Nanobody mutants against a DUF4440 domain-containing protein from Bdelloidea

Target sequence: MSFDIVDKLNREFERGYNNGQVKEAVTTYASDGRLFANDKQVYEGLSQIEKYYTNARAAGNPKVELRTGQVIPCGSDYLVEISQYKINTDGGNYVVVWKKDGGQWKKIIDIFN

Starting nanobody, numbered sequentially rather than by an antibody scheme: EVQLVESGGGLVQPGGSLRLSCAASGFTFSSYFMSWVRQAPGKGLEWIGVIDSNGNAAYNPSLKSLVTISRDNSKNTLYLQMNSLRAEDTATYYCARLGFYSDSWYEPGMAIWGQGTTVTVSS

Co-folded model of the target and the binder:
């Protein structure tokens, strides 16, 4: 089921991030993925996204919680996820677009506030 | 009560443009992510794009060059600008408040849908 697929991948991101293995967490993104962060900047590609999350940890955000909310299939190759996050004292809503590529689901767009 | 009312649909010639509006009421519009989806006759839902509360939008890659999503939080209105329309863009277009439980970890996220507005692209 699409929810279970996304929820499992969110647990993989949490595990990587929460254990200080940012590079592992970022593998849930596509190589051309874009992160639209709440600082109104866009981080494109794995290197920039990894740097974003590395800096977030350095700024005192060692743990993230992701609560998978709703997953909407869009054709055979896309899933739209509408969910919530908490990180330290920050939290809010996010939307992730997942694309199926080579039999694996990867985040191509991630927007959070 | 939460309401989303789409408008601006109609008949348009191939190559033409349309701007759809979605009037929102009954909730704090500026706090929610919003989305446009469409459904062509006899087909499933197709995601068009999403826009966050600050106006940053992301799109279905297959539609990215054809559509622009914007919002005016002071008017509680979501917009979809469509350009270079083709016959395959004939569909009912829905706006959605993306479902959410920002204050509750126990409720599933649920999108709230409008009634839709129909766009017909025909010569």
């Amino acid at each position: 089921m699409s929810f279970d697929i996304v929820d499992k991948l969110n647990r993989e991101f949490e595990r990587g991030y929460n254990n200080g293995q940012v590079k592992e967490a970022v593998t849930t993104y596509a190589s051309d993925g874009r992160l639209f962060a709440n600082d109104k900047q866009v981080y494109e590609g794995l290197s920039q996204i990894e740097k974003y999350y590395t800096n977030a940890r350095a700024a005192g955000n060692p743990k993230v919680e992701l609560r998978t909310g709703q997953v909407i299939p869009c054709g055979s190759d896309y899933l739209v996820e509408i969910s919530q996050y908490k990180i330290n004292t920050d939290g809010g809503n996010y939307v992730v677009v997942w694309k199926k590529d080579g039999g694996q689901w990867k985040k191509i767009i991630d927007i959070f506030n | 009560e939460v309401q989303l009312v789409e408008s601006g649909g109609g008949l348009v010639q191939p190559g033409g443009s349309l701007r759809l509006s979605c009037a929102a009421s009954g909730f704090t519009f500026s706090s929610y992510f919003m989305s446009w989806v469409r459904q062509a006759p006899g087909k499933g839902l197709e995601w068009i794009g999403v826009i966050d509360s600050n106006g940053n939008a992301a799109y279905n890659p297959s539609l990215k060059s054809l559509v622009t999503i914007s919002r005016d939080n002071s008017k509680n209105t979501l917009y979809l600008q469509m350009n270079s329309l083709r016959a395959e863009d004939t569909a009912t277009y829905y706006c959605a408040r993306l479902g959410f439980y920002s204050d509750s970890w126990y409720e599933p996220g649920m999108a709230i849908w409008g009634q839709g507005t129909t766009v017909t692209v025909s010569s």

Every structure and binding outcome described here comes from computation, not from experiment.

Mutant 1. A to I at position 58, in the nanobody's CDR2, scores about level with the starting design. A58 rests against target I109, and the larger isoleucine also reaches target F36 and I111. A branched hydrophobic side chain is a reasonable match for this nonpolar patch, but the added contact brings no clear benefit. The starting sequence remains the working design.

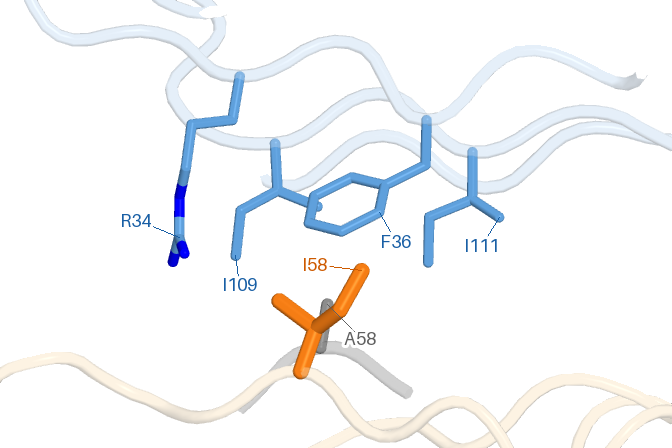
A to I at position 58, with the old side chain in gray, the new one in orange, and target R34, F36, I109 and I111 in blue. In every panel, a dashed line is a polar contact in that particular model; some don't hold up in repeat predictions, and the text doesn't count them.

Mutant 2. L to S at position 98, in CDR3, leaves predicted binding about unchanged. Serine, though small and polar, still meets target I82 as the leucine does. The nanobody shifts: its W47 trades target V97 for I72, and its N56 picks up target I111 while its F33 loses that contact. These exchanges may offset one another. The working design keeps L98.

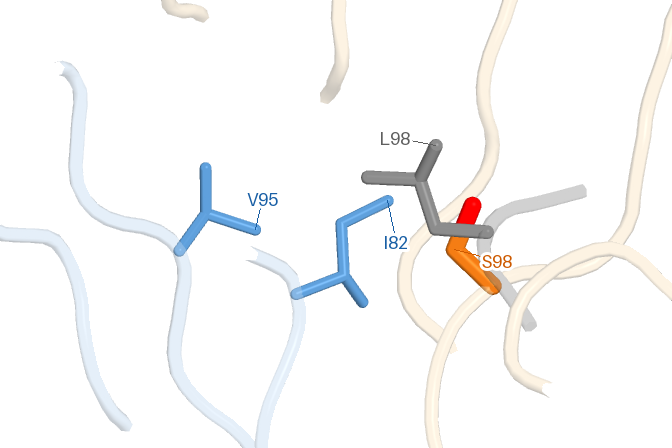
L to S at position 98, beside target I82 and V95.

Mutant 3. A to R at position 58 is predicted to diminish binding. Alanine lies against target I109, but the arginine mutant cannot be placed reliably, so its contacts are unknown. Since isoleucine is tolerated here, the likely difficulty is fitting a long, charged side chain against a hydrophobic patch. The mutation is dropped.

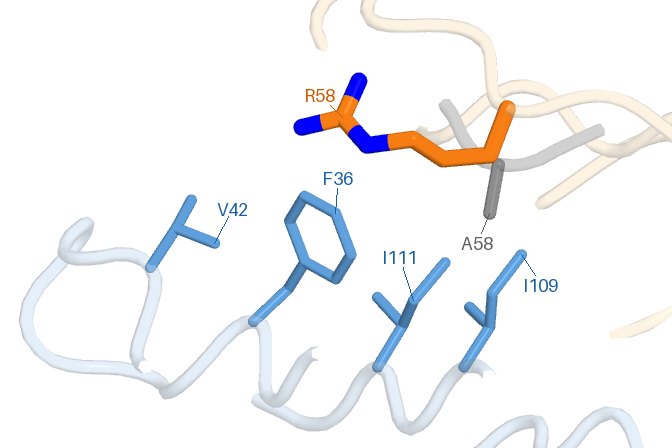
A to R at position 58, with target F36, V42, I109 and I111.

Mutant 4. W to D at position 105, in CDR3, scores below the working design. The tryptophan lies across target E65, R67, Y85 and K86 and makes a backbone hydrogen bond to R67. The mutant has no dependable modelled pose. A broad ring can cover the nonpolar stems of long charged side chains, and a short aspartate probably cannot do the same. W105 stays.

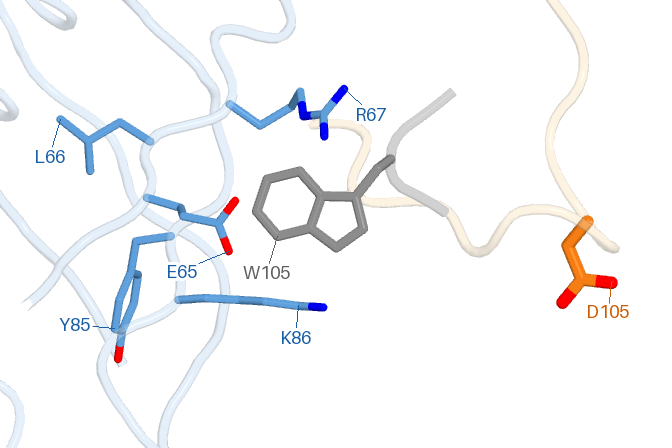
W to D at position 105, overlaid on the working design's pose near target E65, R67, Y85 and K86.

Mutant 5. G to I at position 99, also in CDR3, makes little difference to predicted binding. The glycine only grazes target I82. Isoleucine adds bulk and restricts the backbone, but the mutant's placement is too uncertain to show what the new side chain does. The working design retains glycine.

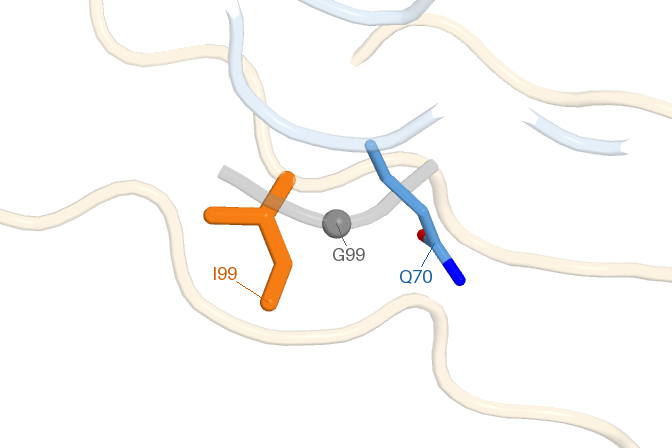
G to I at position 99, superimposed on the working design's pose beside target Q70.

Mutant 6. With W to L at position 105, predicted binding diminishes. No trustworthy pose emerges to compare with the tryptophan's contacts at target E65, R67, Y85 and K86. Leucine is nonpolar yet loses ground as aspartate does, which suggests that hydrophobicity alone cannot replace the large, flat ring in this arrangement. The mutation is not kept.

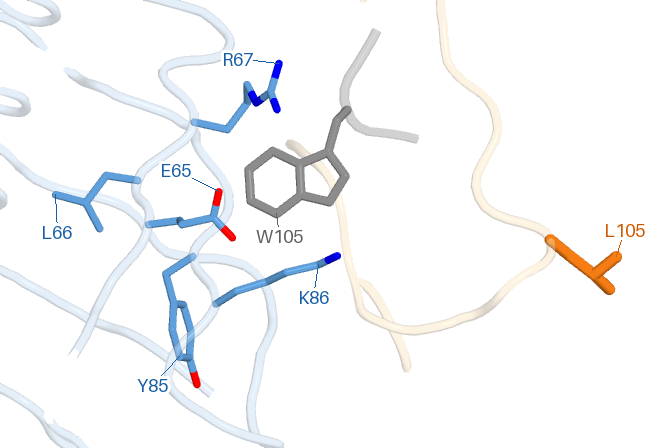
W to L at position 105, placed on the working design's pose with target E65, R67, Y85 and K86.

Mutant 7. A to Q at position 111, near the end of CDR3, scores about the same as the working design. Alanine has a backbone hydrogen bond to target Q70, whereas glutamine finds no lasting partner on the target. That bond seems to contribute little, and the longer polar side chain offers no evident advantage. The nanobody keeps A111.

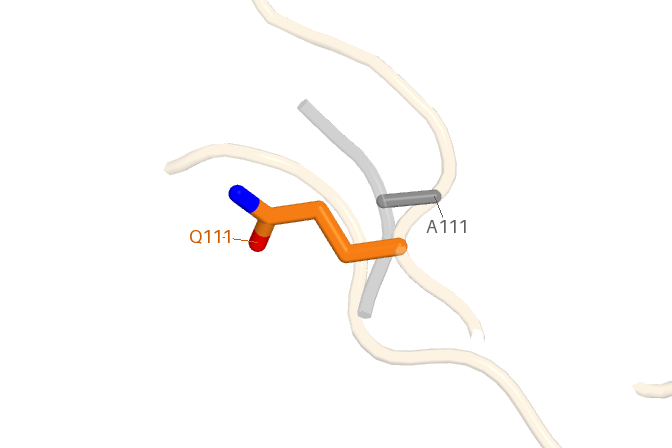
A to Q at position 111, with the earlier nanobody overlaid on the mutant's pose.

Mutant 8. D to N at position 52, in CDR2, is predicted to boost binding. Aspartate touches target I111 and hydrogen-bonds to target N113; asparagine keeps the first contact and loses the bond. The contacts alone therefore do not explain the gain. One possibility is that a neutral amide of similar size is easier to bury than a carboxylate beside the hydrophobic I111. This mutant becomes the working design.

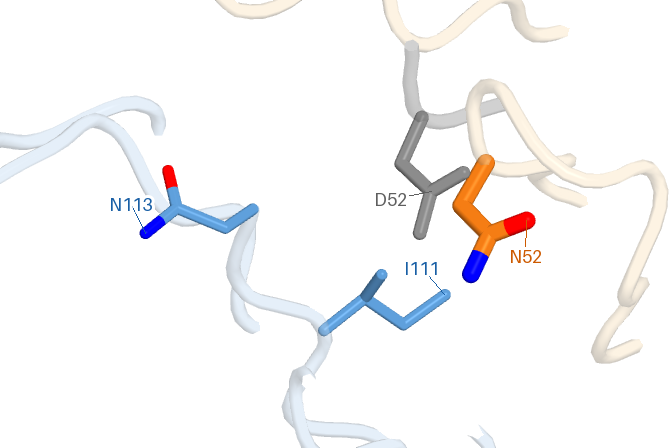
D to N at position 52, next to target I111 and N113.

Mutant 9. W to F at position 105 scores below the new working design. Tryptophan still spans target E65, R67, Y85 and K86, while the phenylalanine mutant has no well-defined placement. Taken with the aspartate and leucine results, this suggests that the full tryptophan ring is preferred as long as the residue lies on that surface. The mutation is set aside.

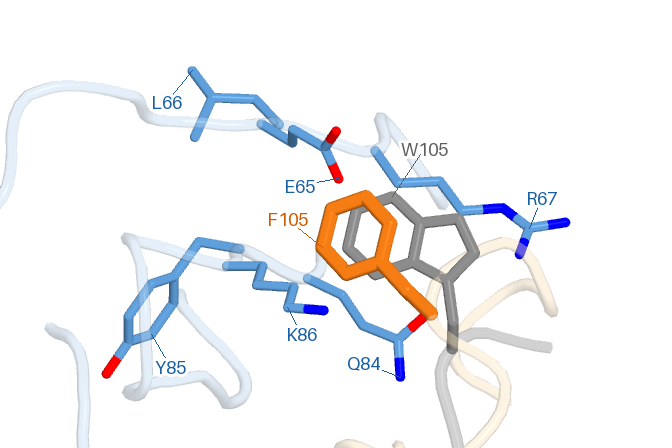
W to F at position 105, with target E65, R67, Q84, Y85 and K86.

Mutant 10. F to D at position 100, in CDR3, is predicted to boost binding greatly. In the working design F100 makes a backbone hydrogen bond to target N93, whereas the aspartate merely brushes target Q84. The pose shifts, however. Nanobody F33 gains target N93, S53 hydrogen-bonds to target N113, and Y101 meets target G91, while W47 loses target V97 and A58 loses target I109. The gain may come from this reseating, perhaps helped by a negative charge in a loop that runs near target R67 and K86. D100 joins N52 in the working design.

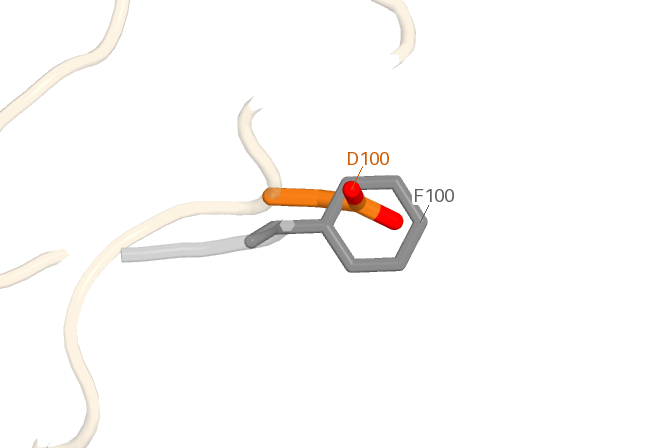
F to D at position 100, with the earlier nanobody superimposed on the mutant's pose.

Mutant 11. D to K at position 100 scores below the working design. In place of the aspartate's slight touch on target Q84, lysine makes a backbone hydrogen bond to it, and nanobody W47 regains target V97. These added contacts do not account for a decline. Charge may do so: with target R67 and K86 in the region, an acidic residue could suit the loop better than either lysine or phenylalanine. D100 is retained.

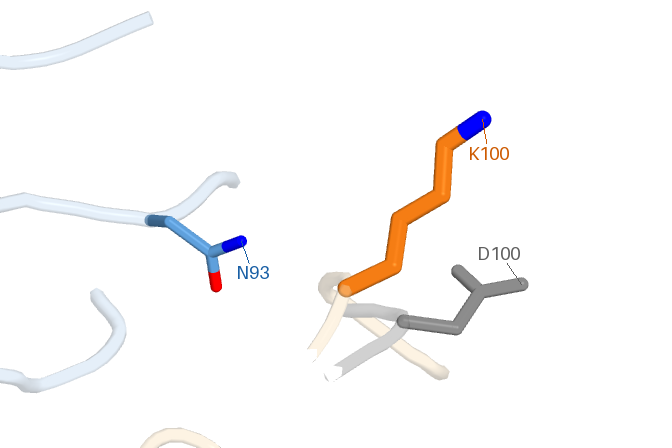
D to K at position 100, shown with target N93.

Mutant 12. F to W at position 33, in CDR1, has about no net effect on predicted binding. Phenylalanine sits against target N93, V95, I111, F112 and N113, and tryptophan keeps these while adding Y94. Nanobody W47 gains target V95 and V97, and P61 also reaches V97. Against that, S53 loses its hydrogen bond to target N113 and N56 leaves target F36. The site appears to accept either aromatic ring, with gains and losses roughly balanced. F33 stays.

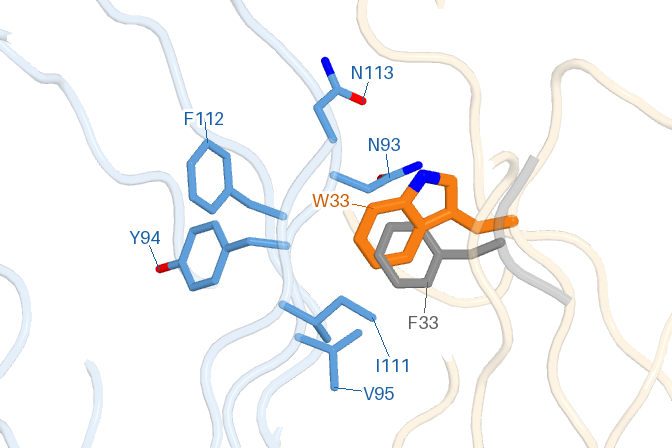
F to W at position 33, among target N93, Y94, V95, I111, F112 and N113.

Mutant 13. W to N at position 105 is predicted to diminish binding sharply. In the working design's present pose, the tryptophan only skims target Q84, and asparagine makes no persistent contact. So small a change at the interface does not explain so large a drop. A bulky ring here may help CDR3 hold its shape in a way that a small polar residue cannot. The working design is unchanged.

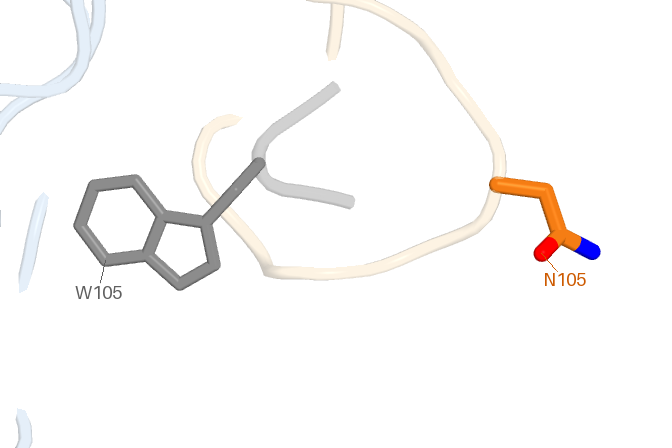
W to N at position 105, with the earlier nanobody placed on the mutant's pose.

Mutant 14. L to W at position 98 scores far below the working design. Both side chains contact target I82, but the mutant gives up contacts elsewhere: nanobody F33 with target N93, S53 with target N113, and Y101 with target Q84. Serine is tolerated at this position in the starting design, so excess bulk is the likelier problem. Tryptophan may prop the neighbouring loops away from the target. L98 is kept.

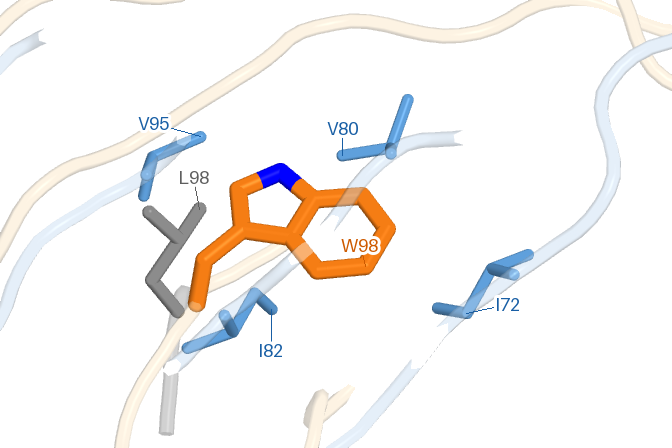
L to W at position 98, with the earlier nanobody overlaid on the mutant's pose near target I72, V80, I82 and V95.

Mutant 15. W to F at position 105, now in a design carrying D100, is predicted to boost binding. Tryptophan has only marginal contact with target Q84, and phenylalanine has no stable target contact. The changes lie elsewhere: nanobody W47 and P61 gain target V97 and L98 gains target N93, while S53 loses its hydrogen bond to target N113. The contrast with mutant 9 probably reflects the changed pose. With residue 105 no longer spread across the target, a smaller aromatic ring may still support the loop, where asparagine does not, while letting the nanobody settle more closely. F105 enters the working design.

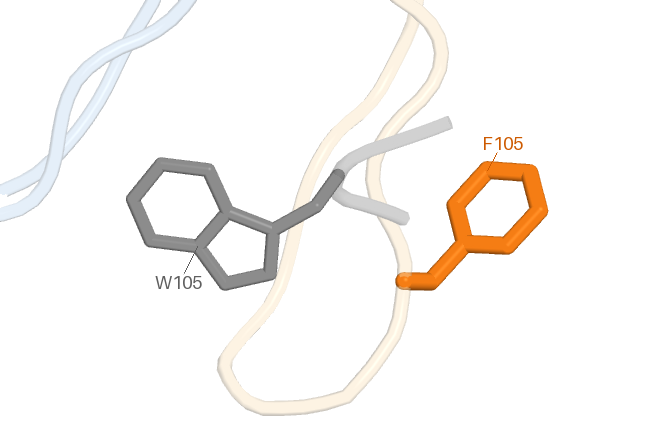
W to F at position 105, with the earlier nanobody aligned to the mutant's pose.

Mutant 16. P to E at position 108, in CDR3, greatly diminishes predicted binding. Proline nestles against target G69, S83 and Q84, whereas glutamate holds no consistent contact. The nanobody moves, separating its W47 from target I72, N54 from target K40 and N56 from target F36. Its A58 regains target I109, but its K64 comes close to the similarly charged target R34. Proline probably supplies both a compact contact surface and a rigid loop backbone, and flexible, charged glutamate offers neither. P108 stays.

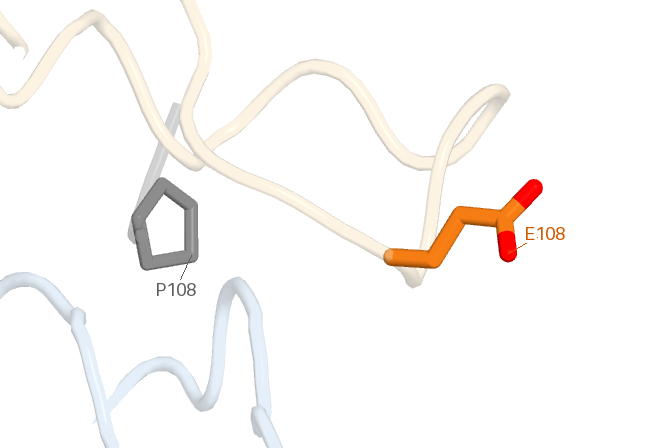
P to E at position 108, with the earlier nanobody laid over the mutant's pose.

The best design overall is mutant 15, which carries D to N at position 52, F to D at position 100 and W to F at position 105. It scores far above the starting design, and its interface is modelled with confidence.

Final sequence: EVQLVESGGGLVQPGGSLRLSCAASGFTFSSYFMSWVRQAPGKGLEWIGVINSNGNAAYNPSLKSLVTISRDNSKNTLYLQMNSLRAEDTATYYCARLGDYSDSFYEPGMAIWGQGTTVTVSS

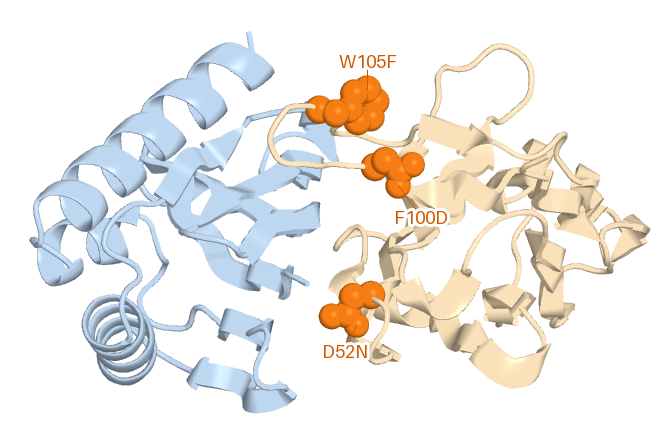
The whole final complex, with the target in pale blue, the nanobody in pale orange and the side chains that differ from the start as orange spheres.

Against this target, the predictions favor a binder that covers the hydrophobic face of the strands with aromatic and aliphatic side chains. Nanobody F33 lies on target N93, V95 and I111 through N113, and tryptophan serves about as well there. Framework W47 covers target I72, C74, V80 and V97, with V50 on target V95 and P61 on target Y78 and V97, although no mutation tests these three positions. Beside target I111, neutral asparagine is preferred to aspartate at position 52. Position 98, against target I82, suits leucine and tolerates serine in the starting design.

In CDR3, the predictions favor aspartate at position 100 and proline at position 108, the latter against target G69, S83 and Q84. The final model also places nanobody Y101 and Y106 on target Q84 and pairs D103 with target K86 in a salt bridge, consistent with an acidic loop suiting this region. Position 105 does best with an aromatic ring whose size depends on the pose: tryptophan when it lies on the target, and phenylalanine once D100 is present. The changes to avoid, as modelled, are a positive charge at position 58 or 100, a bulky ring at 98, a non-aromatic residue at 105, and glutamate in place of the proline at 108.